# Side-chain swaps in an antibody Fv against KhpA

The target is the RNA-binding protein KhpA from Bifidobacteriaceae.

Target sequence: MLAQAVEHLIKNIVDFPDDVSVKSHENARGELIRVRVNPEDIGRVIGRNGRTANAVRTVIQAISDHKVRVDIMDVRK

Starting Fv, numbered sequentially along each chain: VH: QVQLVQSGAEVKKPGASVKVSCKAFGYIFLKHGIHWVRQAPGQGLEWVGWISARSDKTKYAQKFQGRVTMTRDTSISTAYMELSRLRSDDTAVYYCARGKILGDSFFIDVWGQGTMVTVSS VL: DIQMTQSPSSVSASVGDRVTIACRASQDIGKYLNWYQQRPGKAPQLLIYAASNLYSGVPSRFSGSGSGTDFTLTINSLQPEDFATYYCQQSDSWPDTFGGGTKLEIK

A model of the two together, with the target as the first chain:
Amino acid sequence: MLAQAVEHLIKNIVDFPDDVSVKSHENARGELIRVRVNPEDIGRVIGRNGRTANAVRTVIQAISDHKVRVDIMDVRK
Amino acid sequence: QVQLVQSGAEVKKPGASVKVSCKAFGYIFLKHGIHWVRQAPGQGLEWVGWISARSDKTKYAQKFQGRVTMTRDTSISTAYMELSRLRSDDTAVYYCARGKILGDSFFIDVWGQGTMVTVSS
Amino acid sequence: DIQMTQSPSSVSASVGDRVTIACRASQDIGKYLNWYQQRPGKAPQLLIYAASNLYSGVPSRFSGSGSGTDFTLTINSLQPEDFATYYCQQSDSWPDTFGGGTKLEIK
């Protein structure tokens, strides 16, 4: 559910939406949503000083009722 | 005004079960999970668990796993905690409390009045 | 589970005093530390969230600091209504464990 929202947001930001992969993982710290994008889109998704990535995190956390963290910077790992 | 109102005090015998209710007022119930926290007489706060209002996903402290069940009824904005196979050291005040997410912070901002559960043998 | 250790377990102080209460986590919890006040016979109430953010309606004489494993709650100019027990609680990882509490007695 939250992963689908993250996927929707990211696909509307990037040049290569078909390369977007969003996976949800559960651990002791709650839900971790990992986002992978085409290398050419990394800068757009992160934004200046990480502002775009932080805006996505803020939106997802505002609509969540549980602990959730979004990791957008782990593209090549 | 945001408020959580709990069911009344309960007296139980060892081996019985108790179900405490927690009705939410003044906010959108689906936006916040509910924590349950207990406090034995003269003792500190002990986290029991948490339930998502949206999805009924739960997290329980290990010592209660297998004896506690948390549920909710979204049509009446009410959360429930049921504790089974009661024993005397389950005697405590049981609080429900609203979880809040603000930015990247997680905390409890509103507490119910508490429900005393006494288990006497 | 993350253990939360509070010190001291109790403290006596006079109105107007500055009181500090310590909380230590058994592992790095970042800023995910909350403080609650519980007056006798009452439910707890939130004072501070995310280590240092004052919750709405809480008097400015309360402040919090710290990150990682060591945290402090400070009450400047203690008032009679501050007689209570104070609990820290980590919210970094399930289960959301509480400290053992610090009872503040007013002389």
């Amino acid at each position: 559910m939250l992963a689908q929202a993250v996927e929707h947001l990211i696909k509307n930001i990037v040049d290569f939406p078909d390369d977007v992969s969003v996976k949800s993982h559960e651990n002791a710290r709650g839900e971790l949503i990992r986002v992978r994008v085409n290398p050419e889109d990394i800068g757009r998704v992160i934004g200046r000083n990480g502002r775009t990535a932080n805006a996505v995190r803020t939106v997802i956390q505002a609509i969540s009722d549980h602990k959730v963290r979004v990791d957008i910077m782990d593209v090549r790992k | 005004q945001v408020q959580l109102v709990q069911s009344g005090a309960e007296v139980k015998k060892p081996g019985a079960s108790v179900k405490v209710s927690c009705k939410a007022f003044g906010y959108i119930f689906l936006k916040h999970g509910i924590h349950w926290v207990r406090q034995a007489p003269g003792q500190g706060l002990e986290w029991v668990g948490w339930i998502s209002a949206r999805s009924d996903k739960t997290k329980y402290a290990q010592k209660f796993q297998g004896r506690v069940t948390m549920t909710r009824d979204t049509s009446i904005s009410t959360a429930y905690m049921e504790l089974s196979r009661l024993r005397s050291d389950d005697t405590a005040v049981y609080y429900c409390a609203r979880g809040k997410i603000l930015g990247d912070s997680f905390f409890i901002d509103v507490w119910g009045q508490g429900t005393m559960v006494t288990v006497s043998s | 589970d993350i253990q939360m250790t509070q010190s001291p377990s109790s403290v006596s102080a006079s109105v107007g005093d500055r009181v500090t209460i310590a909380c230590r986590a058994s592992q790095d919890i970042g800023k995910y530390l909350n403080w609650y006040q519980q007056r006798p016979g009452k439910a707890p109430q939130l004072l501070i969230y995310a280590a240092s953010n004052l919750y709405s309606g809480v008097p400015s004489r309360f402040s919090g600091s710290g990150s990682g494993t060591d945290f402090t709650l400070t009450i400047n100019s203690l008032q009679p209504e501050d007689f209570a027990t104070y609990y820290c609680q980590q919210s970094d990882s399930w289960p959301d464990t509480f400290g053992g509490g610090t009872k503040l007695e007013i002389k």

Every structure and every effect on binding described here is computed by a predictive model, not measured.

## Trial 1: VL S93D

How does VL S93D affect predicted recognition of the target?

Result: Predicted recognition suffers, so the starting design remains the reference, the best design so far. VL S93 in CDR-L3 rests against target loop residues A28 and R29. The variant cannot be placed reliably, so it is unclear why aspartate fares worse despite the nearby arginine.

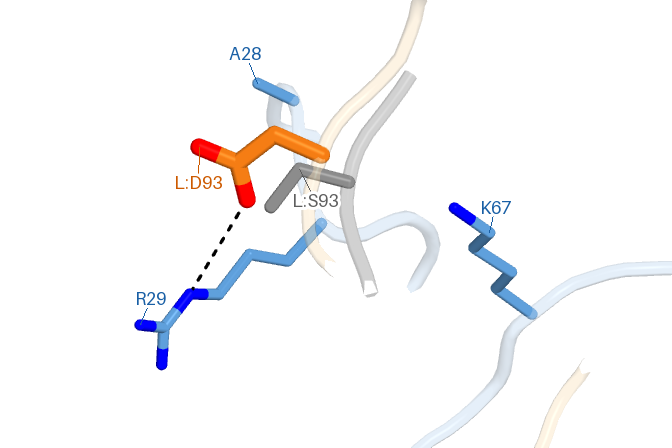
VL S93D, with the old side chain in gray, the new one in orange, and target A28, R29 and K67 in blue. Here and below, any dashes link polar atoms that lie close in one sampled model; some don't hold up in repeat predictions, and the text doesn't count them.

## Trial 2: VH I101S

Is VH I101S expected to enhance binding?

Result: No, it reduces predicted binding. VH I101 in CDR-H3 packs against target Q61, S64, D65 and H66, where a helix gives way to a loop. The variant has no dependable pose, but serine is probably too small and polar to cover this surface.

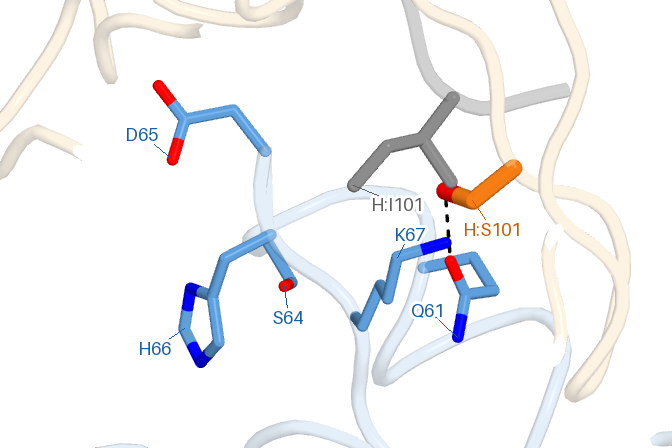
VH I101S with target Q61, S64, D65, H66 and K67.

## Trial 3: VH L30N

Does VH L30N improve complementarity at the modelled interface?

Result: No, predicted binding is about the same, and the reference stays. Leucine and asparagine both only graze target D65, which suggests that this CDR-H1 position contributes little.

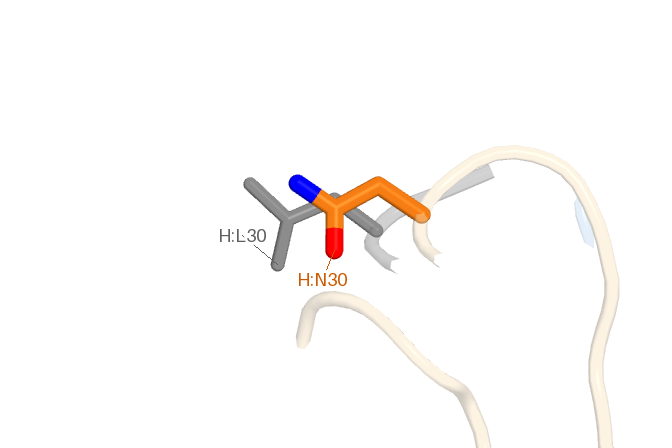
VH L30N, with no target residue close enough to draw.

## Trial 4: VL D92P

What does VL D92P do to predicted recognition?

Result: It suffers. VL D92 in CDR-L3 forms salt bridges with target R29 and R69, and its backbone hydrogen-bonds to R69. The variant's placement is uncertain, but proline removes the charge and constrains the backbone, which could disrupt both kinds of contact.

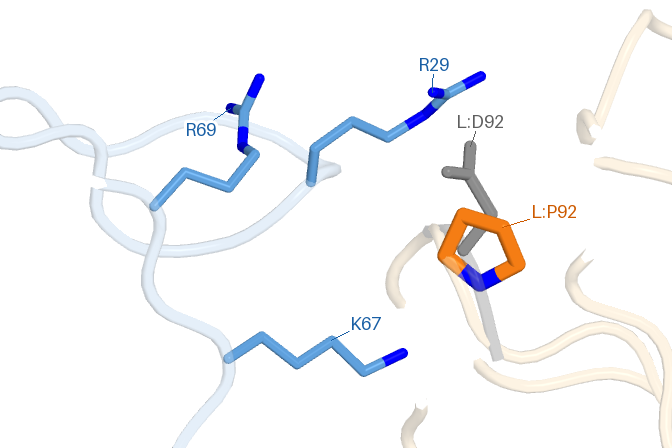
VL D92P with target R29, K67 and R69.

## Trial 5: VH W50K

Does the VH W50K variant enhance computed binding?

Result: No, it reduces computed binding. VH W50 in CDR-H2 lies against target H66. No trustworthy pose emerges for lysine, whose flexible, charged side chain is presumably a poor substitute for a broad aromatic face.

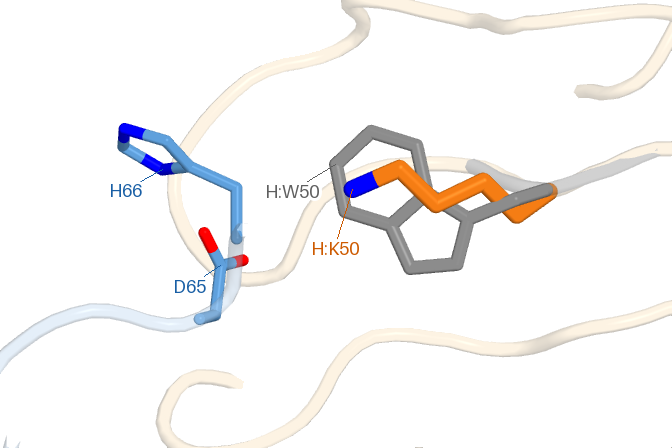
VH W50K laid onto the earlier design's pose, with target D65 and H66.

## Trial 6: VH I101T

Does VH I101T give a better fit to the target?

Result: No, predicted binding worsens. Threonine branches like isoleucine but is shorter and carries a hydroxyl. Its contacts are unresolved, though the outcome suggests that branching alone cannot preserve the packing on target Q61 and S64 through H66.

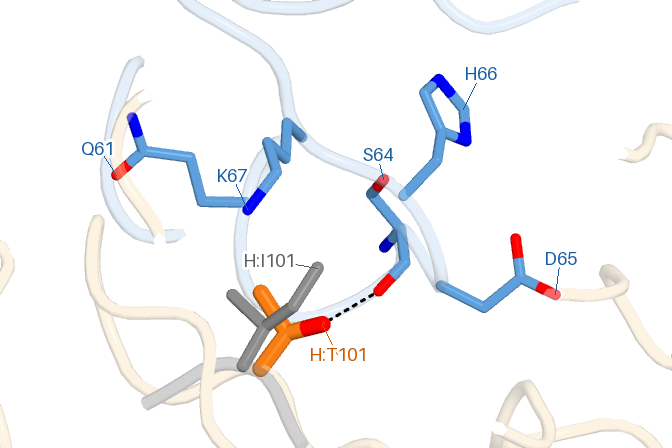
VH I101T with target Q61, S64, D65, H66 and K67.

## Trial 7: VH I101R

How does recognition of the target respond to VH I101R?

Result: Modelled recognition suffers. Arginine could in principle pair with target D65, but no reliable pose supports this. With serine, threonine and arginine all falling short, the position appears to prefer isoleucine's compact, nonpolar bulk.

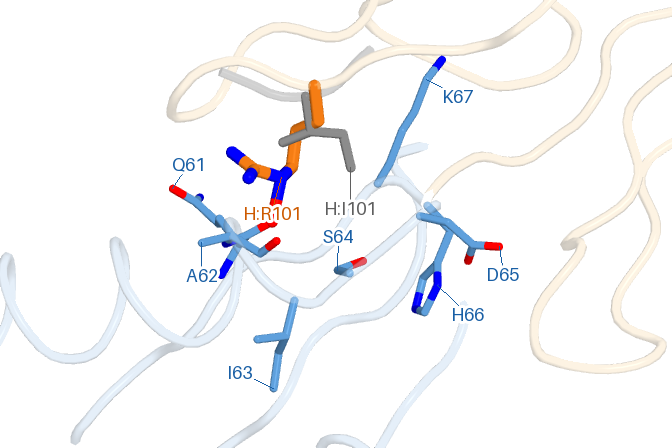
VH I101R with target residues Q61 through K67.

## Trial 8: VH L30I

Is VH L30I predicted to enhance binding?

Result: No, predicted binding is essentially unaltered, and the starting design is still the reference. VH L30 only brushes target D65, so there seems little to lose. The isoleucine variant's pose is uncertain, but its outcome matches that of asparagine.

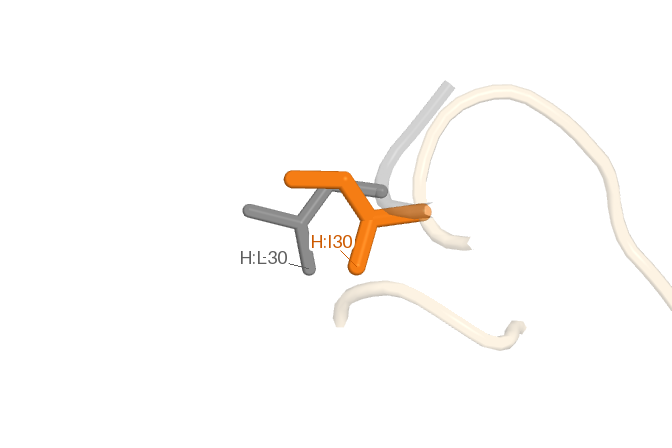
VH L30I, with no target residue near enough to appear.

## Trial 9: VH R54Q

Does VH R54Q improve complementarity with the target?

Result: Yes, predicted binding improves, and this variant becomes the reference. At this CDR-H2 position, both residues hydrogen-bond to the backbone of target I63, pack against target D65 and bond to it through their own backbone. The unchanged contacts do not explain the gain, though a shorter, neutral side chain may be easier to accommodate.

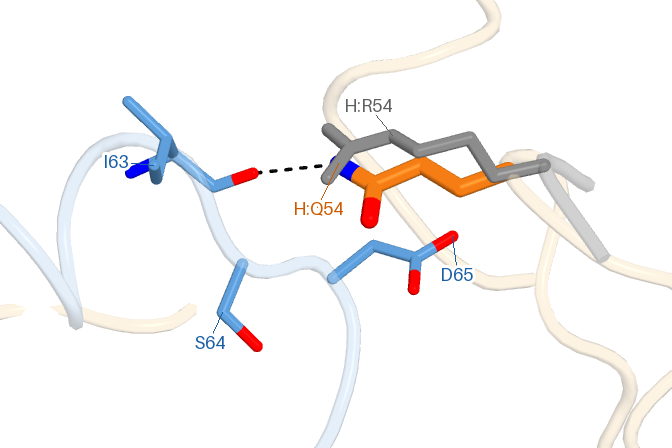
VH R54Q with target I63, S64 and D65.

## Trial 10: VL D96Y

What effect does VL D96Y have on recognition?

Result: Predicted recognition looks essentially the same, and the swap is not kept. VL D96 in CDR-L3 forms a salt bridge with target K67, whereas tyrosine makes no lasting contact. Also lost are the VL S91 backbone bond to target K67, the VL D92 bridge to target R69, and VH I101 packing on target S64.

Gains elsewhere may compensate: VH W50 packs against target D65, VH Q54 hydrogen-bonds to that residue's backbone, and VH K57 forms a salt bridge with target E31.

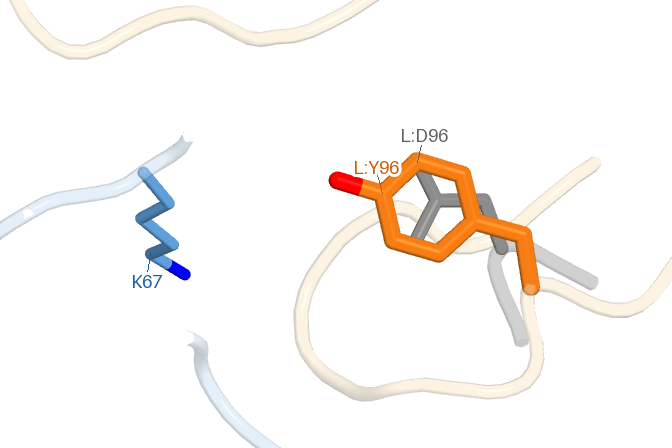
VL D96Y with target K67.

## Trial 11: VH Q54H

Does the VH Q54H variant enhance modelled binding?

Result: No, it reduces modelled binding. The variant cannot be positioned with confidence. Histidine's rigid ring may be unable to reproduce glutamine's hydrogen bond to the target I63 backbone while fitting against target D65.

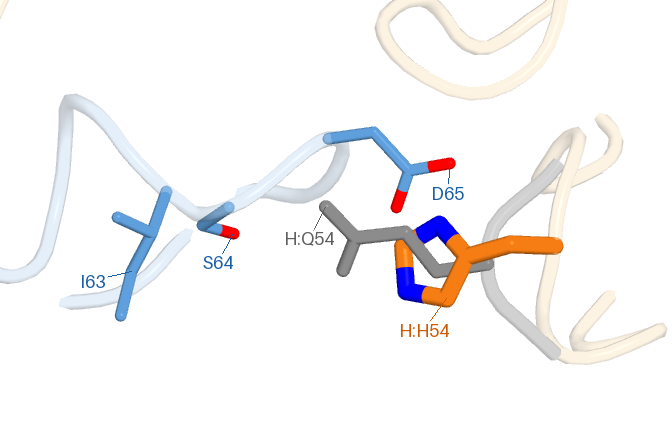
VH Q54H with target I63, S64 and D65.

## Trial 12: VH G99F

Does VH G99F make the two surfaces more complementary?

Result: Yes, predicted binding improves greatly, and the swap joins VH R54Q in the reference. VH G99 in CDR-H3 has no stable target contact, while phenylalanine packs against target D65, H66 and K67. The ring probably fills space that glycine leaves empty. Nearby, VH I101 gives up its contact with target H66, and the VH G103 backbone gains a hydrogen bond to target Q61.

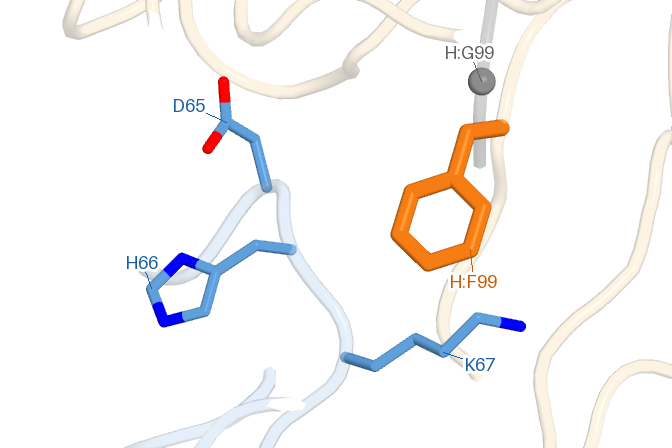
VH G99F with target D65, H66 and K67.

## Trial 13: VH D104G

How does VH D104G change recognition of the target?

Result: Predicted recognition improves, and the swap is carried into the reference. VH D104 in CDR-H3 only skims target Q61 and R69. Glycine makes a backbone hydrogen bond to Q61, replacing the one from VH G103. VH G33 also gains a backbone-to-backbone bond with target D65, while VH I101 stops packing on that residue. Glycine's flexibility may let the loop settle more comfortably.

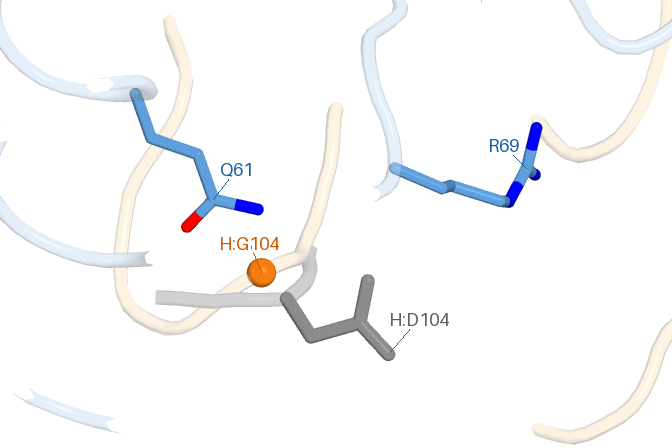
VH D104G with target Q61 and R69.

## Trial 14: VH Q54R

Is VH Q54R expected to enhance binding in this background?

Result: No, it reduces predicted binding, so glutamine stays. Arginine still bonds to the target I63 backbone and packs against target D65, but loses its backbone bond to D65. That loss is unlikely to be the whole reason, since in trial 9 arginine has the bond and still trails glutamine.

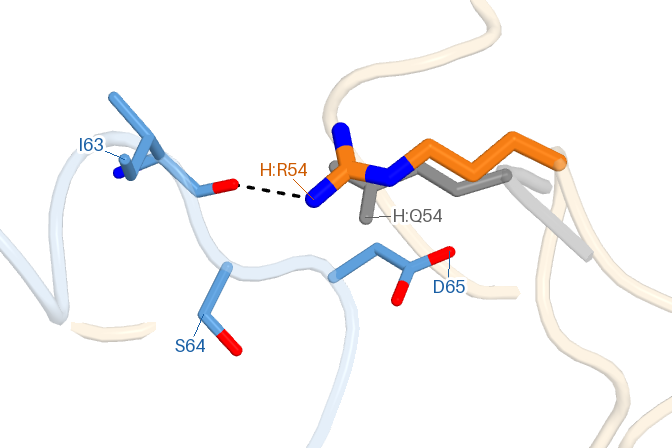
VH Q54R with target I63, S64 and D65.

## Trial 15: VL S91R

Does VL S91R improve the fit at the interface?

Result: No, predicted binding worsens sharply. The backbone of VL S91 in CDR-L3 hydrogen-bonds to target K67. The variant yields no credible pose, but a bulky, positive arginine could both crowd and repel that lysine.

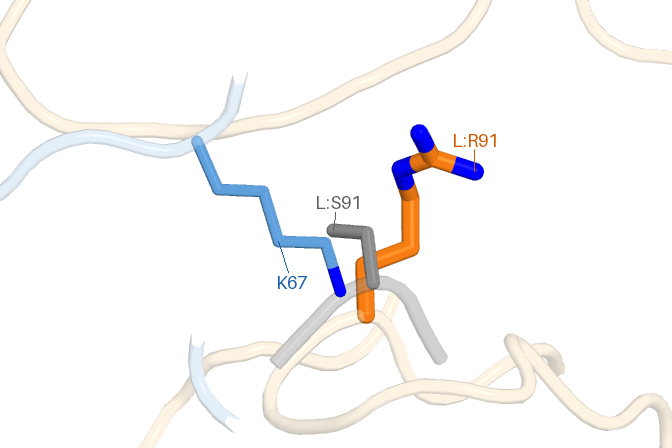
VL S91R with target K67.

## Trial 16: VL D96N

What happens to recognition with VL D96N?

Result: Predicted recognition suffers badly. Asparagine lacks the charge for the salt bridge with target K67, and the variant's pose is unresolved. Charge alone cannot explain this, because tyrosine is tolerated in trial 10. Asparagine may miss the compensating contacts seen there, or the present reference may depend more on the bridge.

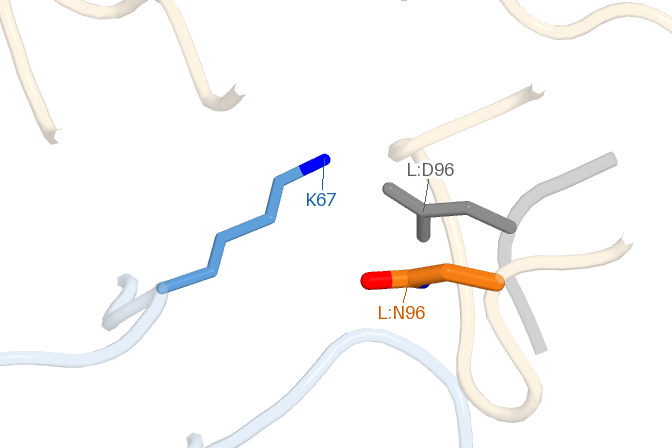
VL D96N with target K67.

## Trial 17: VH A53R

Does the VH A53R variant enhance computed binding?

Result: No, it greatly reduces computed binding, and the reference stands. At this CDR-H2 position, arginine keeps alanine's backbone bond to target D65, adds packing and a salt bridge there, and bonds to the target I63 backbone. However, VH G33 and VH S52 lose their hydrogen bonds to D65, and VH Q54 loses its bond to I63. The long side chain seems to displace a network worth more than its own contacts.

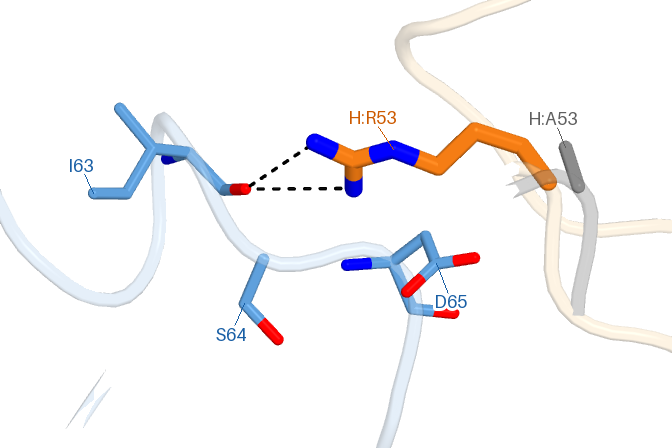
VH A53R with target I63, S64 and D65.

## What KhpA wants from a binder

The best design overall is VH R54Q+G99F+D104G, with a confidently modelled interface and far better predicted binding than the start.

Its sequence: VH: QVQLVQSGAEVKKPGASVKVSCKAFGYIFLKHGIHWVRQAPGQGLEWVGWISAQSDKTKYAQKFQGRVTMTRDTSISTAYMELSRLRSDDTAVYYCARFKILGGSFFIDVWGQGTMVTVSS VL: DIQMTQSPSSVSASVGDRVTIACRASQDIGKYLNWYQQRPGKAPQLLIYAASNLYSGVPSRFSGSGSGTDFTLTINSLQPEDFATYYCQQSDSWPDTFGGGTKLEIK

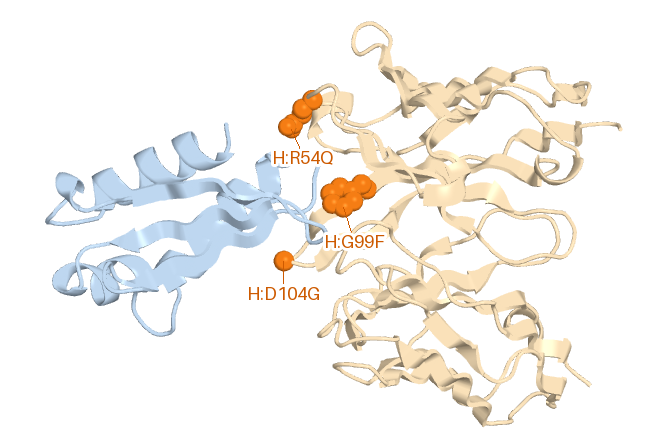
The whole final complex, with the target in pale blue, the binder in pale orange, and side chains that differ from the start as orange spheres.

The predictions favor a binder that surrounds the target loop from S64 to K67. Packing comes from aromatic rings at VH F99, which brings the largest gain, and VH W50, with nonpolar VH I101 alongside. Target D65 takes hydrogen bonds from VH G33, S52, A53 and Q54. Here a small residue is favored at VH 53, and glutamine over arginine or histidine at VH 54. Glycine suits VH 104, beside target Q61.

On VL, the favored pattern is acidic D92 and D96 facing target R29, R69 and K67, with small serines at VL 91 and 93. VL Y32, VL W94 and VH F106 add aromatic packing, and VH K57 and K59 pair with target E26, though no trial tests these five.

The predictions disfavor polar replacements for VH I101, lysine at VH 50, proline at VL 92 and aspartate at VL 93. The heaviest penalties fall on asparagine at VL 96 and arginine at VL 91 or VH 53, where even a new salt bridge does not make up for the hydrogen bonds lost.